# Side-chain recognition between a minibinder and a CopC domain-containing protein

The target is a CopC domain-containing protein from Commensalibacter: MSKKQNKLIFMACCTVLLLSTGTANAIGLKFSNPQPHQKIKAGNQEIHLIYDHEFDPFRSRLLLINQSGQPDLIPATTALNHREVKTSYPLKAGQYILQWHVWNWKGEESTGEIPFEAVNP

The starting design is a 71-residue helical minibinder: SLRAFFEQKIELFRKVIAKAKDPDRERDKFKRRFKDIMDDLIEILGESKAAELRRLNREFNAKADEIVANN

Folding the sequences together gives this model.
């Protein structure tokens, strides 16, 4: 293996990690369905996000971004513990980014993206 | 849809009002938060959605007033 290839891969990984953590979130995502980069079946699917802290359920939102970059606002039920959102969504086949936004009670925003794919069964 | 999003938030508000010691205060907080959400959504979804979002905001502010009045 070339030492130059290992250095390039390591630098790319470090650069991606630094960009991913460049802005600290006050609230982190503990669990997601779909998981990042998951291939799931098209059709009626459950979206389920679990967070590590309580968030303001009035300000929270989920956006499903399709391959053309068009956002669709997903209405999602927030659990009584204010740490989870869940909904059913009729997914068409395609590539998506599930973008989430939550705020703590101090008004600090946390955001994240979950890329995934829906495939015809 | 935009309406389904607003309907979920108003249902959360009903639960808050059912347990509220000061419903008028909770209604005022709801309206401020919802205006912030509307402004964010106009920026994200574009001006083509602004008229619908402003109409929904007015409609759901009126529903919040009704919920407090009937509580």
């Amino acid at each position: 293996m070339s030492k130059k290839q290992n250095k390039l891969i390591f630098m790319a990984c470090c650069t991606v990690l630094l960009l991913s953590t460049g802005t600290a979130n006050a609230i982190g995502l503990k669990f997601s369905n779909p998981q990042p980069h998951q291939k799931i079946k098209a059709g009626n699917q459950e979206i389920h996000l679990i967070y590590d802290h309580e968030f303001d359920p009035f300000r929270s939102r989920l956006l499903l971004i399709n391959q053309s970059g068009q956002p669709d606002l997903i209405p999602a039920t927030t659990a009584l513990n204010h740490r989870e959102v869940k909904t059913s969504y009729p997914l068409k086949a395609g590539q998506y980014i599930l973008q989430w936004h939550v705020w703590n009670w101090k008004g600090e925003e946390s955001t994240g993206e979950i890329p995934f794919e829906a495939v015809n069964p | 849809s935009l309406r389904a999003f607003f309907e979920q938030k108003i249902e959360l508000f009903r639960k808050v009002i059912a347990k509220a010691k000061d419903p008028d205060r909770e209604r005022d907080k709801f309206k401020r938060r919802f205006k912030d959400i509307m402004d964010d959504l106009i920026e994200i979804l574009g001006e083509s959605k602004a008229a619908e979002l402003r109409r929904l905001n007015r409609e759901f502010n009126a529903k919040a007033d009704e919920i407090v009045a009937n509580n």

The site has two parts. A target loop presents P57 and F58 between the charged D56 and R59. Nearby, target strands carry R61 and the nonpolar L63, P71 and L73, followed by a loop bearing P75, A76 and T77. The binder meets this surface mainly with its first two helices.

All structures and effects on binding described here are computed, not measured. Each candidate is compared with the working design, the best sequence up to that point. Residues belong to the binder unless marked as the target's.

## 1. L12K/F13K

The prediction for L12K/F13K is a loss of binding. In the starting design, these helix 1 residues both lie against target F58, and L12 also meets target P57. With two lysines, the binder cannot be placed reliably. Charge beside a nonpolar loop is a plausible cause, though neither mutation can be blamed individually.

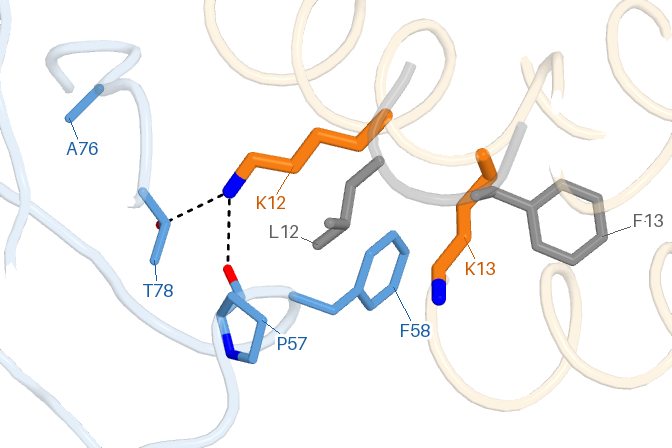
L12K/F13K near target P57 and F58, with old side chains gray, new ones orange and target residues blue. Each close-up shows one of several predicted models, with close polar atoms joined by dashes; the text follows the consensus of the predictions, so the two can differ.

## 2. F13Y

Adding F13Y should leave binding about the same. Phenylalanine rests against target F58, whereas tyrosine only grazes it, suggesting that close packing here is dispensable. The working design keeps F13.

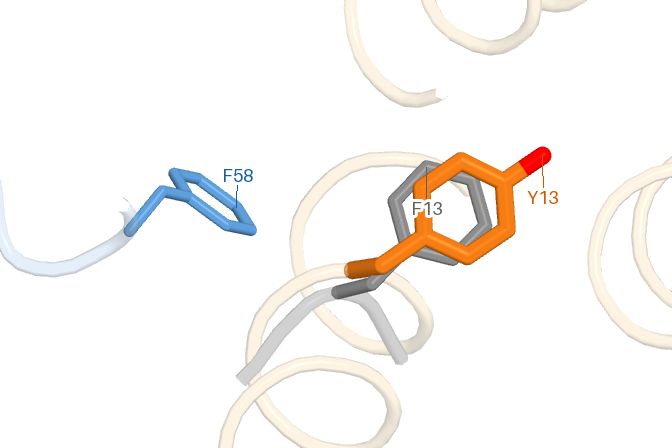
F13Y beside target F58.

## 3. D40N

Compared with the working design, D40N produces equivalent predicted binding. On helix 2, a salt bridge to target R61 gives way to a hydrogen bond and packing with the same arginine. A neutral polar partner apparently suffices, but without an advantage it is not adopted.

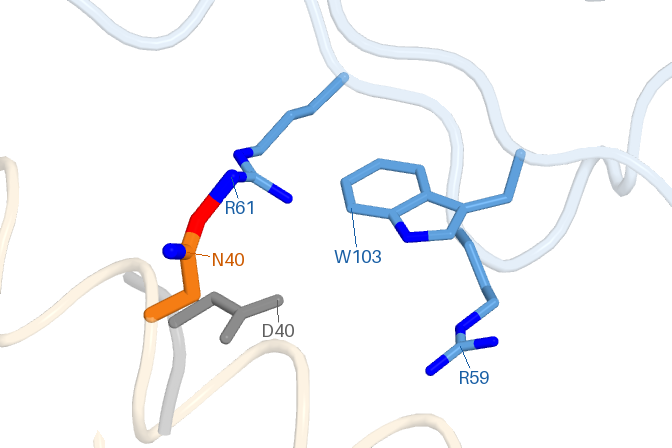
D40N with target R59, R61 and W103.

## 4. F30P

By the model's reckoning, F30P binds about as well as the working design. Proline, like phenylalanine, touches target F58. Although proline often disrupts helices, this position in helix 2 seems to tolerate it. F30 is retained.

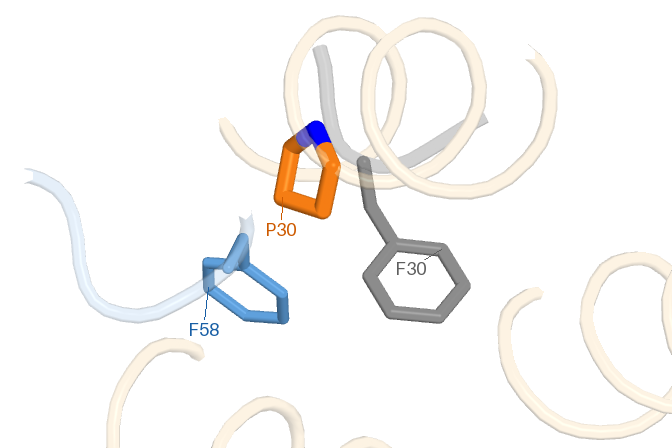
F30P next to target F58.

## 5. L12I

If L12I is made, binding is likely to be better. Leucine contacts target P57 and F58, while isoleucine contacts only the proline. Branching nearer the backbone may fit this loop more comfortably, but the contacts alone do not explain the gain. L12I enters the working design.

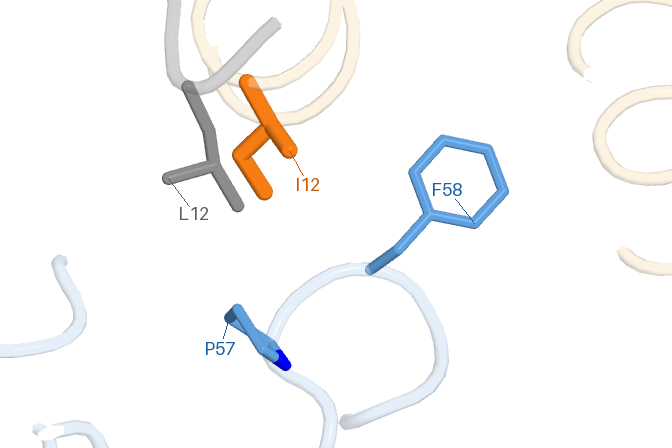
L12I alongside target P57 and F58.

## 6. L2F

The L2F candidate is predicted to be a far better binder than the working design. Both side chains meet target L73 from the start of helix 1, and the broader aromatic ring may cover it more fully. Elsewhere, I12 and the helix 3 residue F60 gain contact with target F58, while I44 loses contact with target R61, suggesting a shift in how the binder sits. L2F is carried forward.

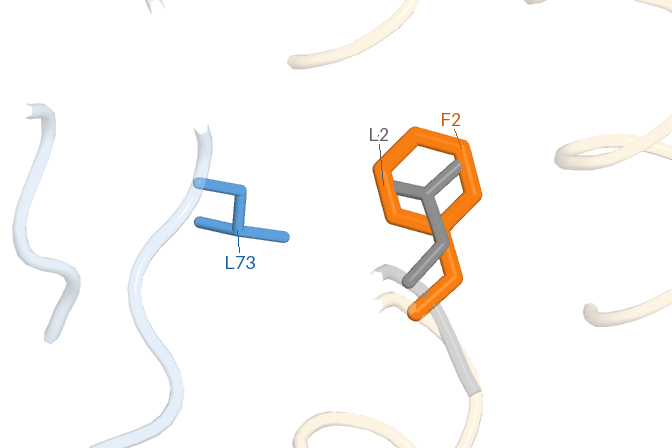
L2F beside target L73.

## 7. D40A

The prediction for D40A is a large loss of binding. Alanine scarcely reaches target R61 and cannot form the salt bridge. Q8 also loses a hydrogen bond to target T77, and F60 leaves target F58. Since asparagine is tolerated in the starting design, position 40 probably needs a polar group that engages the arginine, charged or not. D40 stays.

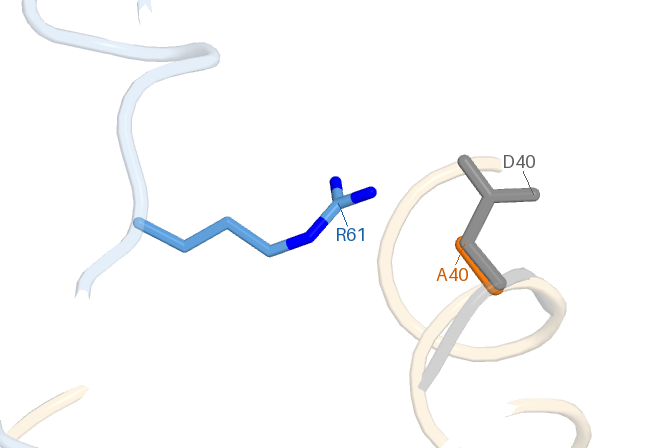
D40A near target R61.

## 8. F30Y/A64V

Adding F30Y/A64V should make little difference to binding. Tyrosine preserves the contact with target F58, and position 64 on helix 3 has no persistent target contact with either side chain. The pair is set aside.

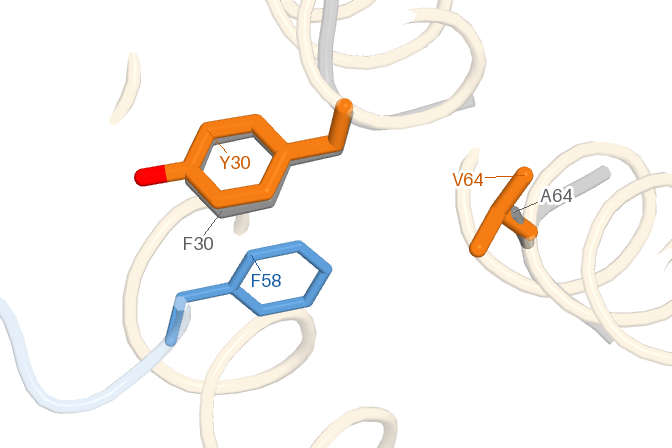
F30Y/A64V, shown with target F58.

## 9. I44V

Relative to the working design, I44V produces much looser predicted binding. Isoleucine on helix 2 sits against target L63 and P71, but valine only brushes these and target R61. Q8 loses its contacts with target P75 and T77, and F60 with target F58. Valine is just one carbon smaller, so reach appears to matter here. I44 is kept.

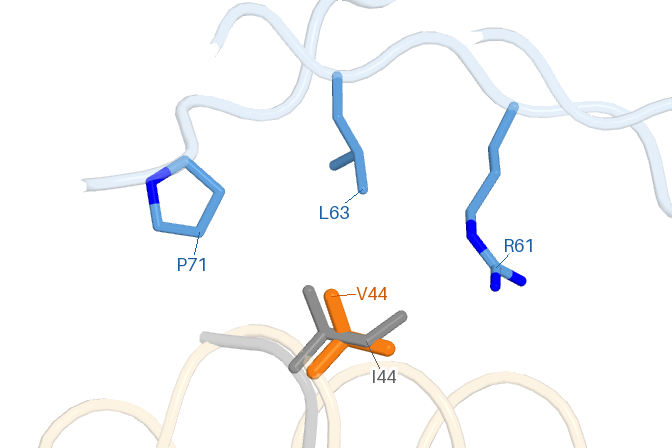
I44V with target R61, L63 and P71.

## 10. K9D/F60D

By the model's reckoning, K9D/F60D is a much weaker binder than the working design. K9 donates hydrogen bonds to the backbone of target P57, F58 and S60, and both K9 and F60 lie against target F58. The candidate has no dependable bound arrangement and is dropped. Aspartate can neither donate those bonds nor replace an aromatic surface, so either mutation could be responsible.

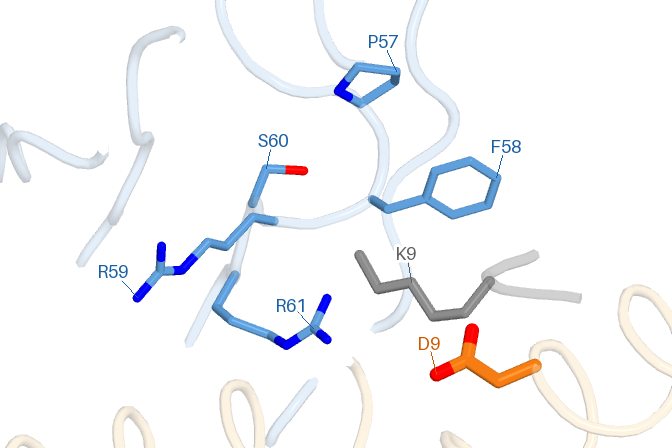
K9D beside target residues P57 through R61.

## 11. F5L/F30R

With F5L/F30R, binding is likely to be comparable. Leucine maintains contact with target L73, as arginine does with target F58. R33 gains packing with target R59, bringing like charges close, and I44 reaches target R61. Hydrogen bonds from Q8 to target T77 and from K9 to target S60 disappear. These changes may offset one another, and neither mutation is kept.

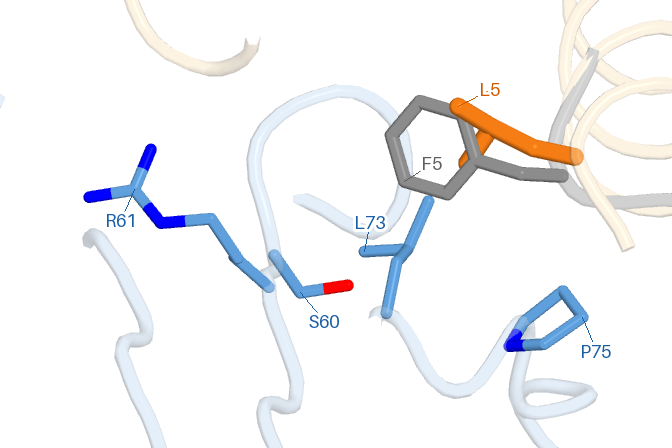
F5L among target S60, R61, L73 and P75.

## 12. A4F

The A4F candidate is expected to be about as good a binder as the working design. The ring takes over alanine's contact with target P75, while Q8 loses its own contact with that proline. The added bulk may simply trade one interaction for another, and A4 stays.

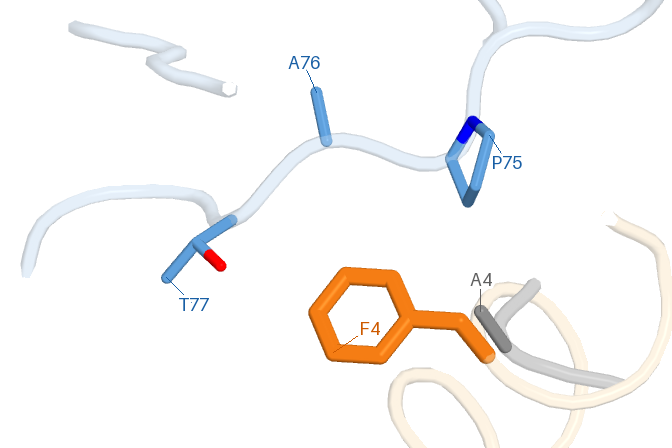
A4F near target P75, A76 and T77.

## 13. F34Q

The computed result for F34Q is a large loss of binding. F34 on helix 2 presses against target F58, whereas glutamine hardly touches it, and F60 loses contact with it too. A polar amide probably disrupts the nonpolar cluster around the target's ring. F34 is retained.

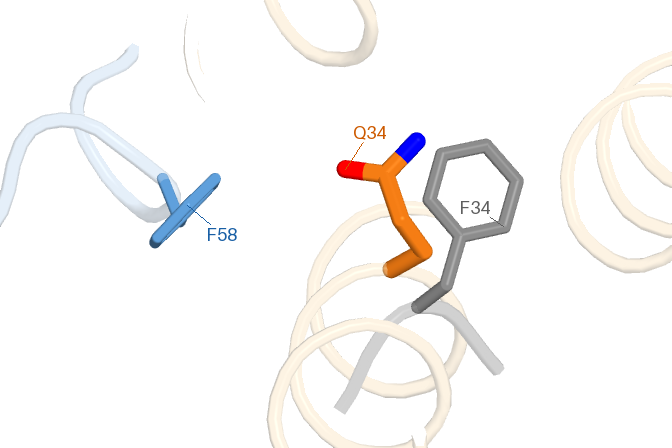
F34Q beside target F58.

## 14. I44D

Adding I44D should make binding much weaker. Aspartate exchanges packing against target L63 and P71 for a salt bridge to target R61. S1 gains hydrogen bonds to target D72 and L73, and F5 meets target R61, but Q8, I12 and F60 lose contact with target T77, P57 and F58, respectively. Together with I44V, this suggests that nonpolar coverage here is worth more than a new ion pair. The mutation is rejected.

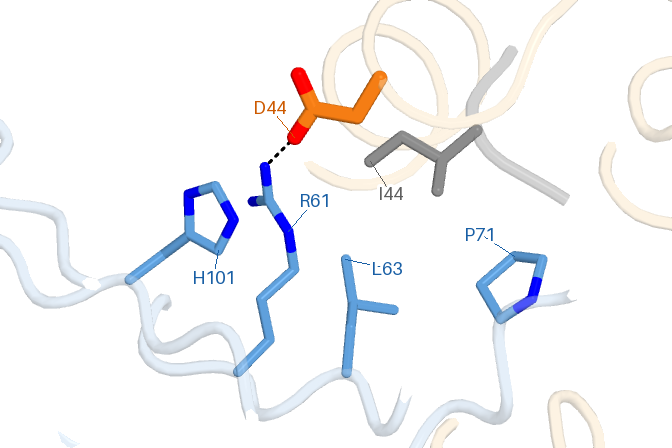
I44D with target R61, L63, P71 and H101.

## 15. L45F

Set against the working design, L45F produces looser predicted binding. Leucine on helix 2 touches target P71, and phenylalanine adds target L63, D72 and L73. F5 and I44 also gain packing, yet Q8 loses target T77 and F60 loses target F58. The larger ring may shift the binder at the expense of those contacts. L45 stays.

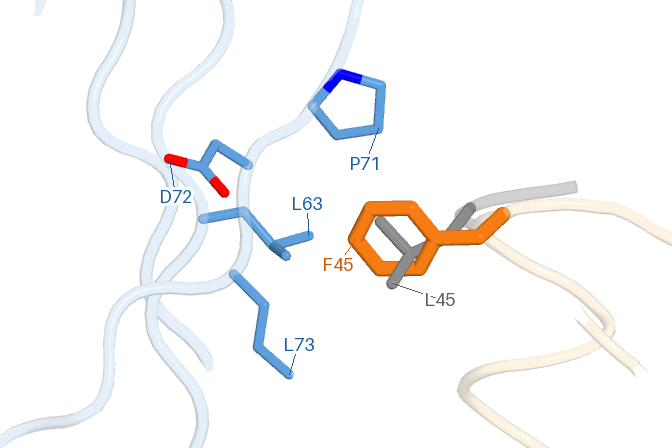
L45F alongside target L63, P71, D72 and L73.

## 16. Q8L/F30Y

By the model's reckoning, Q8L/F30Y is a stronger binder than the working design. Leucine gives up glutamine's hydrogen bonds to target T77 and the backbone of target A76, but still rests on target P75 and A76. Tyrosine maintains contact with target F58. The neutral result for F30Y/A64V points toward Q8L, perhaps because leucine suits this nonpolar patch, although it is not tested alone. Both mutations join the working design.

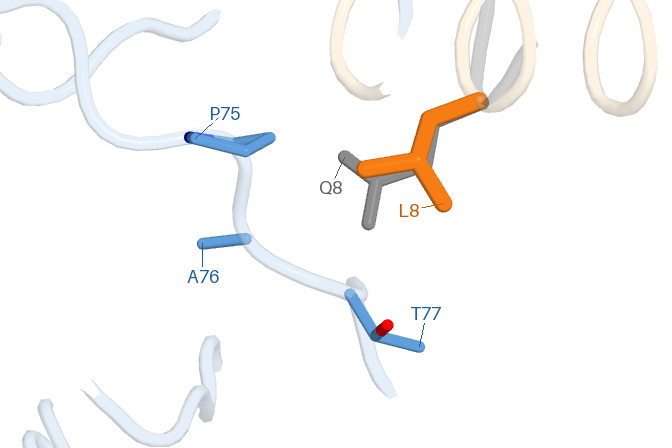
Q8L near target P75, A76 and T77.

## 17. I12F/I37F

If I12F/I37F is made, binding is likely to be far poorer. F12 keeps the contacts with target P57 and F58, but position 37 on helix 2 moves from target F58 to target R59 and R61. K9 loses its hydrogen bond to the backbone of target S60. Either ring, or both, may crowd the loop, and the pair is not adopted.

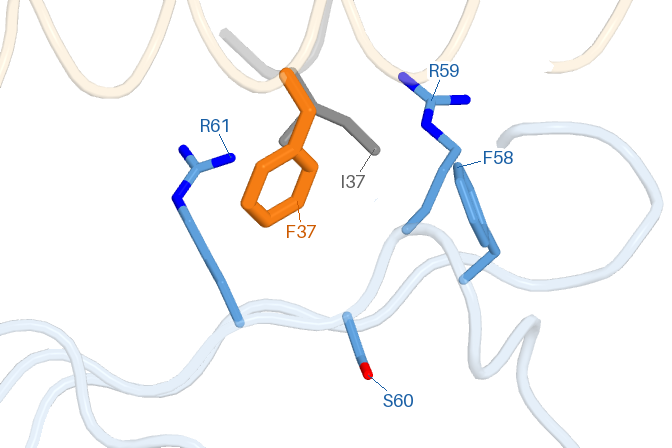
I37F with target F58, R59, S60 and R61.

## The final design and what the target favors

The best design carries L2F/Q8L/L12I/F30Y. Its interface is modelled with confidence, and it is predicted to bind far better than the starting design.

Final sequence: SFRAFFELKIEIFRKVIAKAKDPDRERDKYKRRFKDIMDDLIEILGESKAAELRRLNREFNAKADEIVANN

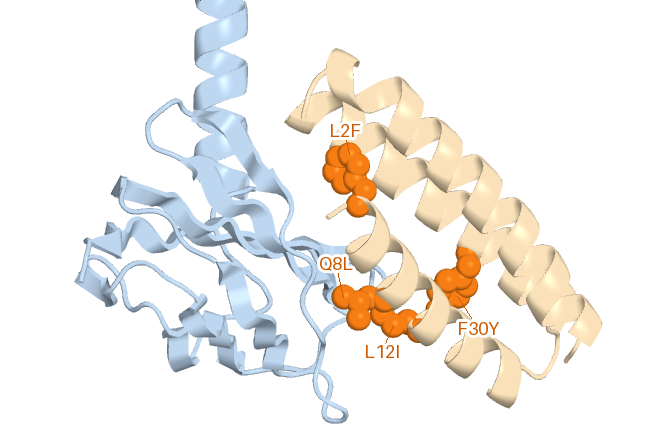
The final complex, with the target pale blue, the binder pale orange and the side chains of L2F/Q8L/L12I/F30Y as orange spheres.

The predictions favor a nonpolar enclosure for target F58, built from I12, F34, I37 and F60, with K9 donating hydrogen bonds to the loop backbone and R33 pairing with target D56. Along the strands, they favor phenylalanine at position 2 against target L73, isoleucine at 44 over target L63 and P71, and a polar partner for target R61 at 40, either aspartate or asparagine. Leucine at 8 appears to suit target P75 and A76. Positions 4, 5, 13 and especially 30 allow some variation.

The changes to avoid are shortening or charging position 44, removing the polar group at 40, making 34 polar and enlarging 45. Paired charges at 12 and 13, aspartates at 9 and 60, and paired aromatic rings at 12 and 37 are also predicted to weaken binding.